# Side-chain replacements in a nanobody designed against YgiN

The target is the quinol monooxygenase YgiN from Rhizobium, or possibly one domain of it. The site combines helices, strands and a proline-containing loop into a largely nonpolar surface with several charged residues.

Target sequence: MATNNNETAALAPTTYFIKFKVKPGKNADFEKAIGEVMDGVREKETGNVYCDLLRFPEDHQTYAIVERFKDVEASAIHAEGEHIETFKAAILKNDLLDGPPEVQDLAFIRSK

Starting nanobody (VHH) sequence: EVQLVESGGGLVQAGGSLRLSCVASGITISTHDMAWYRQPPGNERDWVATINIFGLWYADSVKGRFTVSRDNAKNTLYLQMNSLEPEDTATYYCWDRNEKIWGQGTLVTVSS

The two are predicted to dock like this:
Amino acid sequence: MATNNNETAALAPTTYFIKFKVKPGKNADFEKAIGEVMDGVREKETGNVYCDLLRFPEDHQTYAIVERFKDVEASAIHAEGEHIETFKAAILKNDLLDGPPEVQDLAFIRSK
Amino acid sequence: EVQLVESGGGLVQAGGSLRLSCVASGITISTHDMAWYRQPPGNERDWVATINIFGLWYADSVKGRFTVSRDNAKNTLYLQMNSLEPEDTATYYCWDRNEKIWGQGTLVTVSS
Repeated sequence: MATNNNETAALAPTTYFIKFKVKPGKNADFEKAIGEVMDGVREKETGNVYCDLLRFPEDHQTYAIVERFKDVEASAIHAEGEHIETFKAAILKNDLLDGPPEVQDLAFIRSK
Repeated sequence: EVQLVESGGGLVQAGGSLRLSCVASGITISTHDMAWYRQPPGNERDWVATINIFGLWYADSVKGRFTVSRDNAKNTLYLQMNSLEPEDTATYYCWDRNEKIWGQGTLVTVSS
């Protein structure tokens, strides 16, 4: 891939690992809210490659999303999606999280 | 080469305001998970505020008084601090979770 000077960290990453710490007693509400995001991704985002909701086996209050987009444009469309705004509102309205979500970008290496 | 440099700290009377800046160089922070932390004298570094793709997040102790923001054109993270209290006295640090780097810190002293 050709690289130029204005491409260093300028474009949105295409693969994310996101952790959510969910408040005690809020797991079902969180799963419903994030499920609606995932439904929106399935229905509206042709550029999404996968989006999986996971939970840590040793810490039932910590969830993860692992997701990949075809390219930086698809990632940007996701970031601006109305289902994301609805999720943000649900988090605040229902006080779902014990702190901010932790967002990490990852480099895609390969898939089967 | 990759750096975060905070500025804007100083001495201010209780009830006053300050705006802290964190200028990034060698990286672009426009989509990064960025945070402000503070370390009161003789204490541990405490989380203050986060800006990421899910929005703006604040510690309870600063909610309503502090605002985190980002100016992508200037590659700069800000912390607007209003209604300052003596308990806000600390060295304030900028943190980039994506790059796992800290700034050098800027001292805020709030006198009664």

Numbering runs sequentially along each chain and follows no antibody scheme. Nothing here is measured: all structures and effects on binding are a model's predictions.

At the start, the binder's CDR2 and nearby framework cover the target's P100, P101 and the adjoining nonpolar surface. CDR3 meets target E102, Q104 and D105, while CDR1 reaches target A10 and V103. Each round modifies the best design so far, initially the starting one, and replacements are carried forward only if predicted binding improves.

Round 1. N52Y replaces a CDR2 asparagine that hydrogen-bonds to the backbone of target P101 and rests against V103. Should it be made, recognition of the target is predicted to deteriorate sharply. The model cannot place the variant reliably. Tyrosine is probably too large for a position so close to the target's backbone.

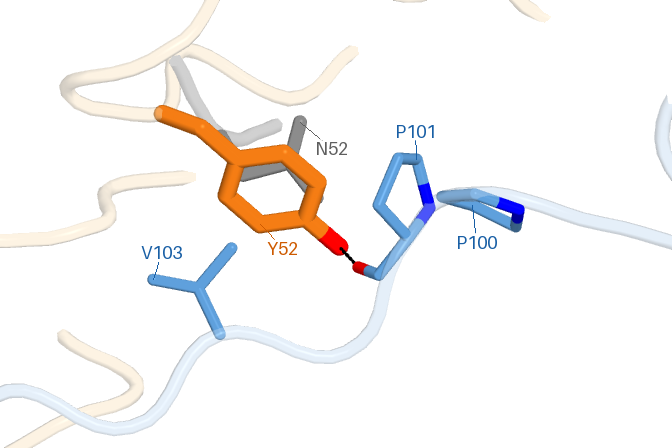
N52Y near target P100, P101 and V103, with the old side chain gray, the new one orange and target residues blue. Only one of the repeated predictions is pictured each time, with dashes for its possible hydrogen bonds; only those that persist from model to model count as bonds in the text.

Round 2. T31G, W57Y and R97F change all three CDRs. T31 grazes target P13, W57 covers target I91, L97 and G99 to P101, and R97 contacts target Q104 and forms a salt bridge with E102. In our computational screen, the set is predicted to weaken binding greatly. No dependable complex emerges, and the loss cannot be assigned to any one replacement.

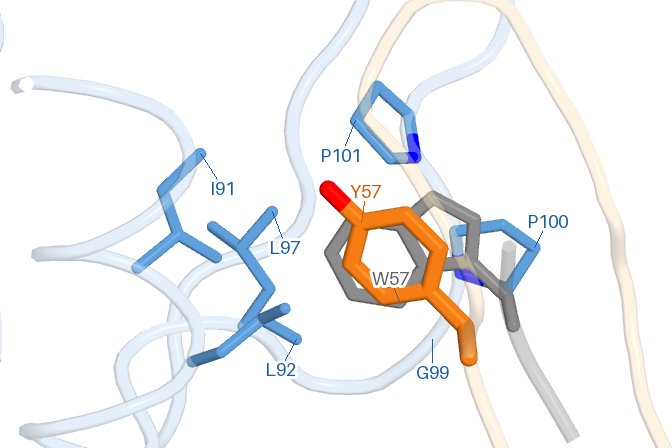
W57Y beside target I91, L97, P100 and P101.

Round 3. I53L, F54Y and G55D alter consecutive CDR2 residues. I53 touches target V103 and has a backbone hydrogen bond with target K88. F54 sits among target I18, F20, F87, P101 and V103, while G55 has no lasting contact. Against the best design so far, the variant's predicted binding is judged far worse. Its position is unresolved, perhaps because the replacements reshape the loop.

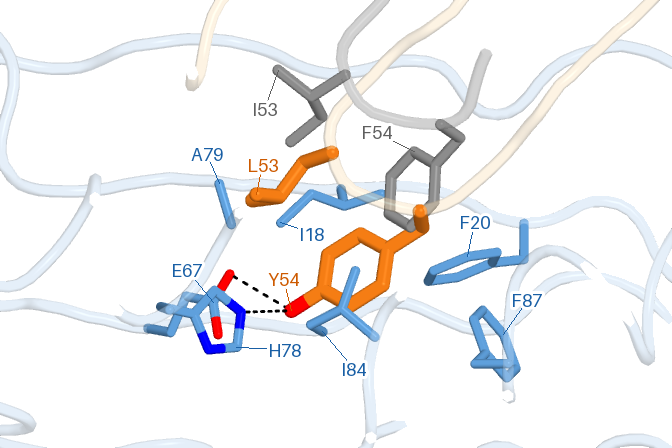
F54Y and I53L with target I18, F20, I84 and F87.

Round 4. I53V removes one carbon from the binder residue that meets target V103 and K88. If it is introduced, binding is expected to weaken severely. The model finds no convincing arrangement, so contacts offer no explanation, but such sensitivity suggests that isoleucine's exact shape matters.

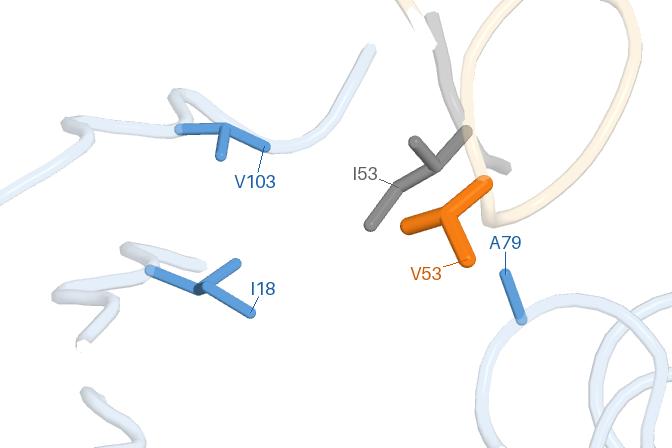
I53V near target I18, A79 and V103.

Round 5. F54Y alone adds a hydroxyl to the binder ring lying among target I18, F20, F87, P101 and V103. Should it be made, predicted recognition continues essentially unaltered. Tyrosine keeps the same partners, although binder I53 loses touch with target V103. This nonpolar patch appears to accept either ring, and F54 stays.

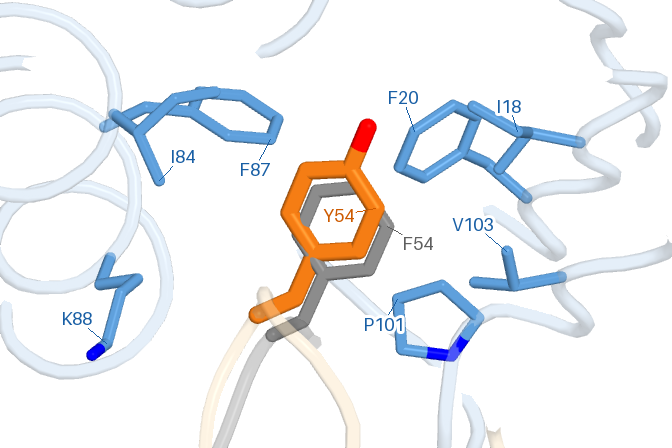
F54Y among target I18, F20, F87, P101 and V103.

Round 6. I53Q and W57S put polar side chains into CDR2, and R97D reverses a CDR3 charge. I53 meets target V103 and K88, W57 covers the target's proline loop, and R97 pairs with target E102. The screen predicts much weaker binding, and the variant has no well-defined position. Lost nonpolar surface and a lost salt bridge could both contribute.

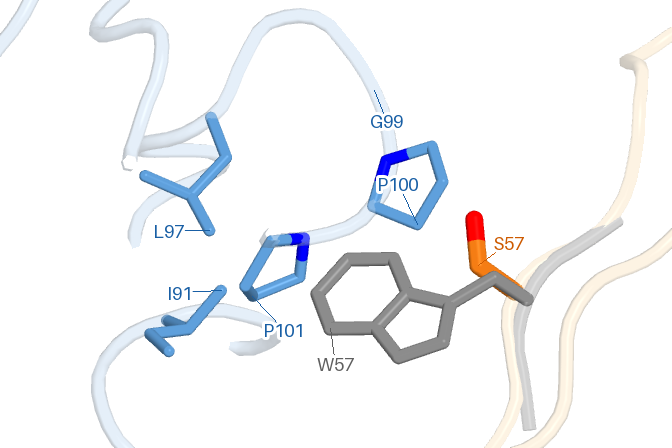
W57S, overlaid on the earlier design's pose, with target I91, L97, G99, P100 and P101.

Round 7. T50K, N52Y and F54S all fall in CDR2. T50 rests on target P100, N52 bonds to the backbone of target P101, and F54 fills the patch around target F20 and F87. The variant's computed binding is judged far worse, with no trustworthy complex. N52Y is already damaging alone, so the cost of the added lysine or the missing ring is unknown.

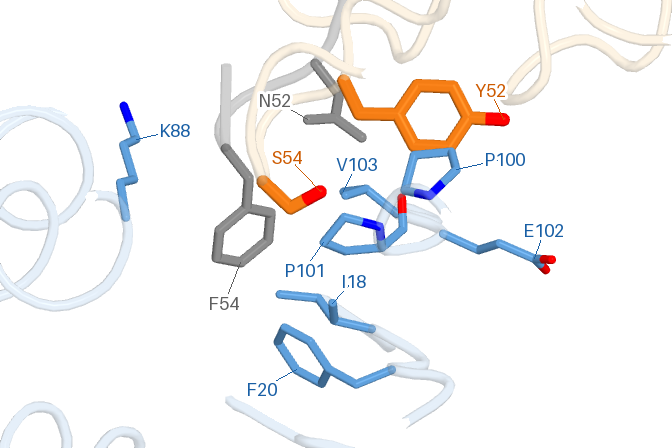
F54S and N52Y, overlaid on the earlier design's pose, with target I18, F20, P101 and V103.

Round 8. T28I replaces a CDR1 threonine that lies against target A10. If it is introduced, binding is expected to stay about the same, so it is not kept. Isoleucine contacts target L11 instead, apparently trading one small peripheral contact for another.

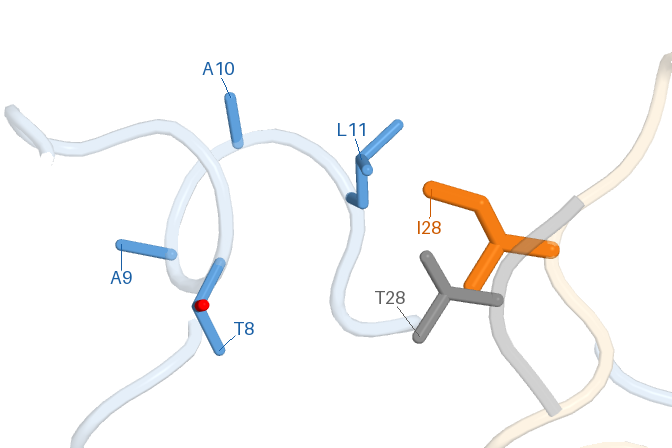
T28I near target T8, A9, A10 and L11.

Round 9. T28Y puts an aromatic ring at the same binder position beside target A10. Should it be made, modelled recognition continues much as before. The tyrosine only brushes target N4, and T28 stays. With three quite different side chains performing alike, this position probably contributes little.

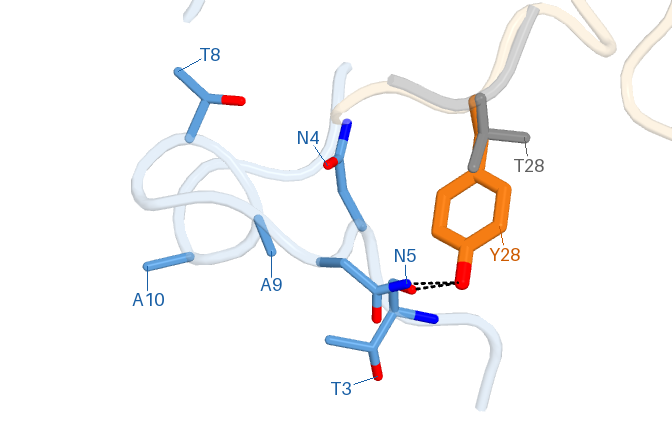
T28Y near target N4, T8, A9 and A10.

Round 10. T31F enlarges a CDR1 residue that only grazes target P13. In the screen, it is predicted to strengthen binding, and the variant becomes the best design so far. Phenylalanine lies against target L11, A12 and P13. The ring probably spans a gap that threonine leaves open, burying nonpolar surface on both partners.

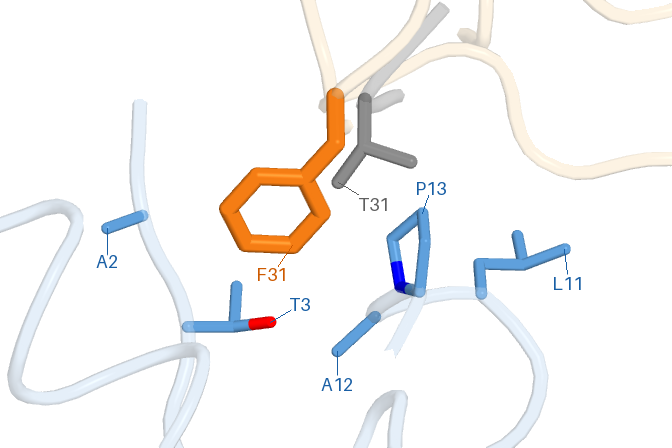
T31F beside target L11, A12 and P13.

Round 11. I27V, D33N and I53L are conservative replacements in CDR1 and CDR2. I27 has no persistent contact, D33 hydrogen-bonds to the backbone of target V103, and I53 meets target V103 and K88. Against the F31 design, predicted binding is judged far worse. The model settles on no clear arrangement. The change at position 53 is a plausible cause given round 4, but it is not isolated here.

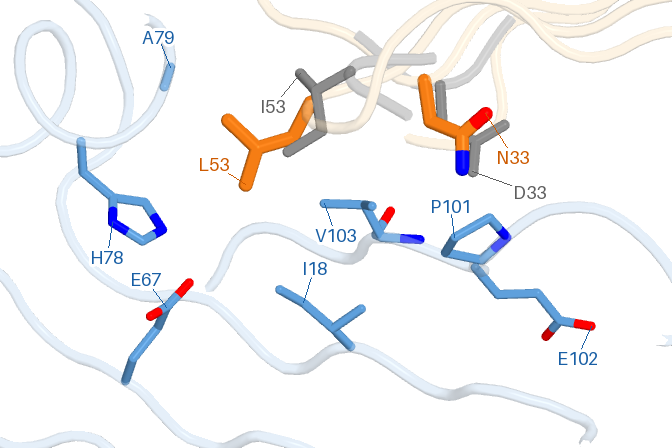
I53L and D33N with target I18, A79, E102 and V103.

Round 12. W57V shrinks the CDR2 tryptophan, which in the current design rests on target P100 and P101. If it is introduced, binding is expected to weaken greatly. The variant cannot be positioned with any certainty. Aromatic faces stack well on proline rings, and valine is probably too small to cover this loop.

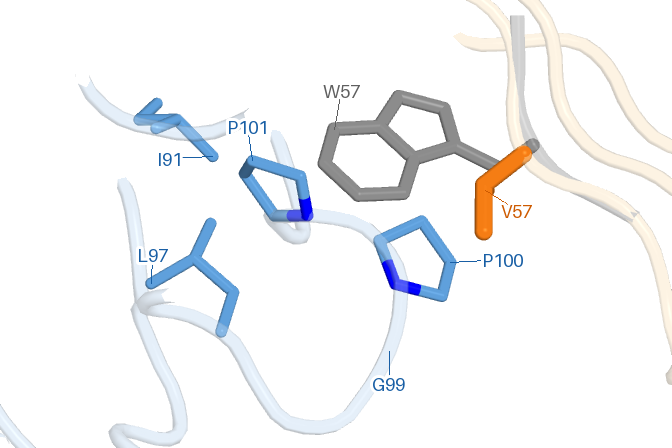
W57V, overlaid on the earlier design's pose, with target I91, L97, P100 and P101.

Round 13. F54Y returns, now alongside binder F31, at the ring that touches target I18, F20, F87, P101 and V103. Should it be made, recognition is predicted to improve, and it is carried forward. Y54 keeps the same partners. Elsewhere, binder F31 gains contacts with the target's helical A76, A79 and E80, while binder I53 loses its backbone hydrogen bond with target K88. Since the same replacement is neutral in round 5, the benefit probably depends on F31 and its new fit against the helix.

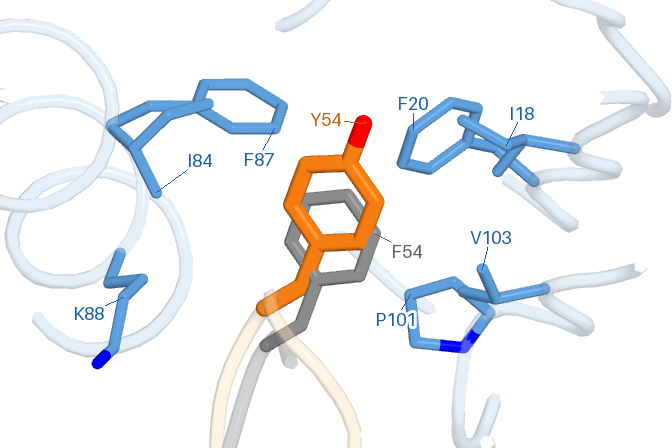
F54Y among target I18, F20, F87, K88, P101 and V103.

Round 14. R97E reverses the charge of the CDR3 residue that forms a salt bridge with target E102. The screen predicts that it weakens binding severely. Glutamate merely skims target V103, and binder T28, F31 and N52 lose contact with target L11, A12 and V103, respectively. In this setting, the salt bridge seems to be given up with nothing substantial in exchange.

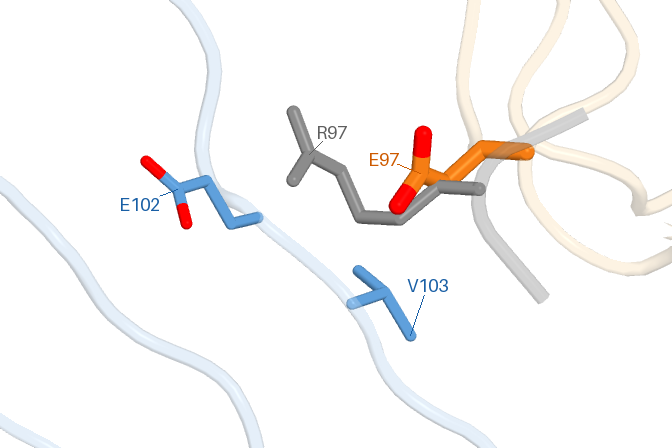
R97E near target E102 and V103.

Round 15. W57Y, R97E and N98Q alter CDR2 and CDR3. W57 covers target I91, L97 and G99 to P101, R97 pairs with target E102, and N98 hydrogen-bonds to target D105. The variant's modelled binding is judged far worse, and no credible complex forms. R97E may be enough to explain the loss, which the other replacements do not offset.

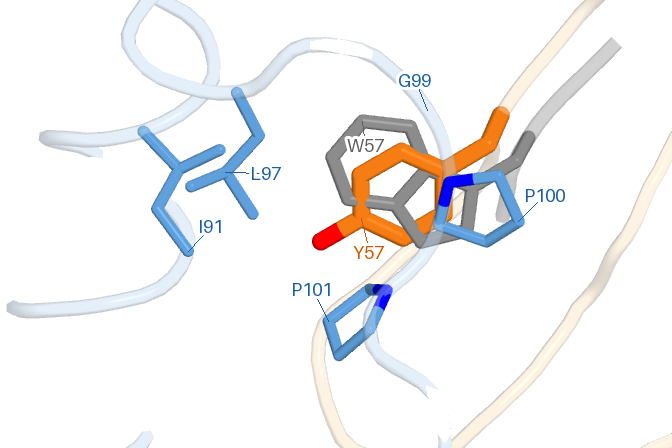
W57Y with target I91, L97, G99, P100 and P101.

Round 16. D33S, W57Y and R97E change one residue in each CDR. D33 bonds to the backbone of target V103, W57 covers target I91 and the proline loop, and R97 pairs with target E102. If they are introduced, binding is expected to improve, and all three are carried forward. Binder E97 now makes a hydrogen bond to the backbone of target V103, while binder S33 simply rests against that residue. Y57 still covers the loop but no longer reaches target I91. Binder I53 gains target I84, N52 loses its bond to target P101, and T28 and F31 release target L11 and A12, respectively. One reading is that removing the acidic D33 lets E97 take over at V103 without a like charge nearby. This fits rounds 14 and 15, which retain D33, but D33S is not tested alone and the gain belongs to the combination.

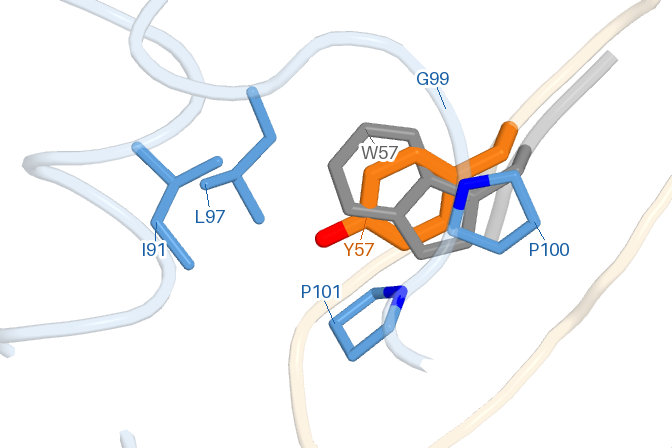
W57Y alongside target I91, L97, G99, P100 and P101.

Round 17. S33F, Y54F and E97F place phenylalanine at three binder positions. S33 and E97 both touch target V103, the latter also bonding to its backbone, and Y54 sits among target I18, F20, F87 and P101. Should they be made, predicted recognition deteriorates sharply. The binder's placement becomes uncertain. Two new rings may crowd V103, and neither can supply glutamate's hydrogen bond; undoing round 13 may add to the cost.

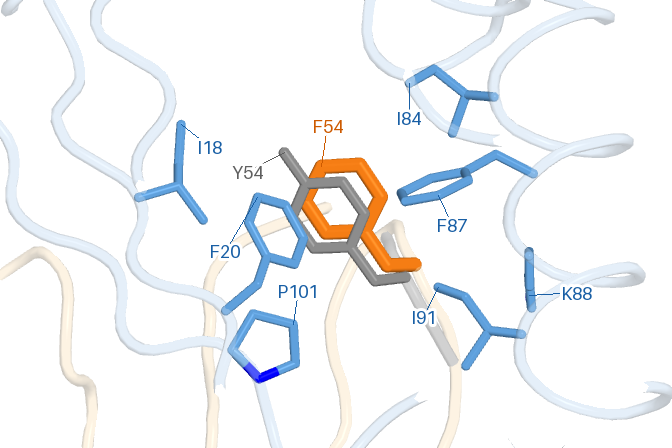
Y54F, overlaid on the earlier design's pose, with target I18, F20, F87 and P101.

Round 18. I53F enlarges the CDR2 residue that now lies against target A79 and I84. The screen predicts much weaker binding. Phenylalanine keeps both partners and adds target K88, including a backbone hydrogen bond, but the binder shifts. Binder N52 regains its bond to target P101 and Y54 regains target V103, whereas F31 loses target A76, A79 and E80. The larger ring probably levers CDR1 off the helix, at a cost the new contacts do not repay.

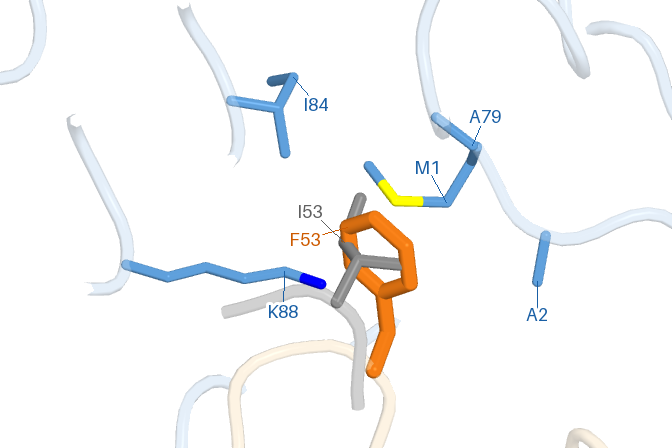
I53F near target A79, I84 and K88.

Round 19. N52W, Y54L and G55W redistribute the aromatic side chains of CDR2. N52 lightly touches target P100 and P101, Y54 occupies the patch around target F20 and F87, and G55 just reaches target K88. The variant's computed binding is judged far worse, and the model offers no reliable complex. Two tryptophans may overfill the space while leucine underfills the patch, but their effects cannot be separated.

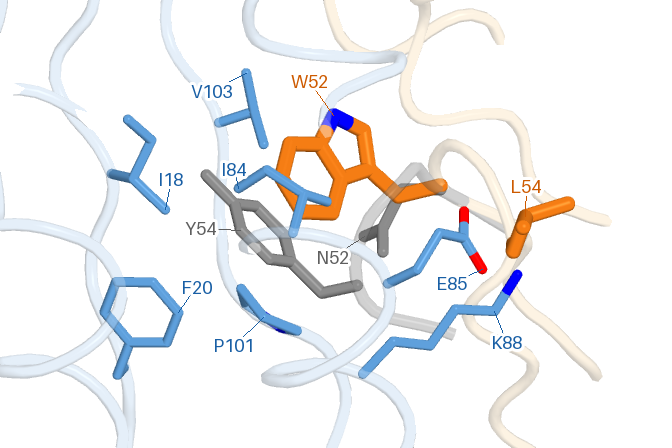
Y54L and N52W, overlaid on the earlier design's pose, with target I18, F20, I84, K88 and P101.

The best design overall is that of round 16, which carries T31F, D33S, F54Y, W57Y and R97E. Its predicted binding is far better than that of the starting nanobody, and its interface is modelled with confidence.

Final sequence: EVQLVESGGGLVQAGGSLRLSCVASGITISFHSMAWYRQPPGNERDWVATINIYGLYYADSVKGRFTVSRDNAKNTLYLQMNSLEPEDTATYYCWDENEKIWGQGTLVTVSS

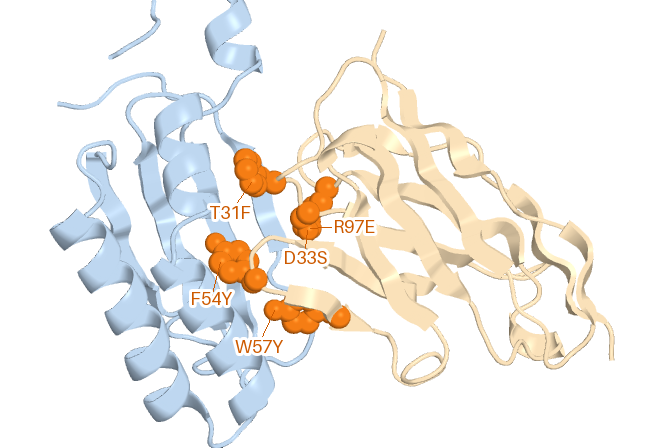
The final complex, with the target pale blue, the binder pale orange and side chains that differ from the start as orange spheres.

The predictions favor a binder that lays aromatic rings on three parts of this target: phenylalanine at position 31 against the helical A76, A79 and E80; tyrosine at 54 among I18, F20, F87 and P101; and tyrosine or tryptophan at 57 over the loop from L97 to P101. Tyrosine's advantage over phenylalanine at 54 appears only with F31 present, and tyrosine at 57 succeeds only within the round 16 combination. Binder position 53 favors isoleucine, which meets target A79 and I84. Binder W47 and T50 rest on target P100 and N98 bonds to target D105, although none is varied alone.

Along the target strand, the predictions favor a hydrogen bond to the backbone of V103, supplied either by binder D33, with R97 pairing with target E102, or by binder E97 with a small serine at 33. They disfavor acidic residues at both 33 and 97, a bulky ring at 52, a smaller or larger side chain at 53, and a small one at 57. Position 28 appears to matter little.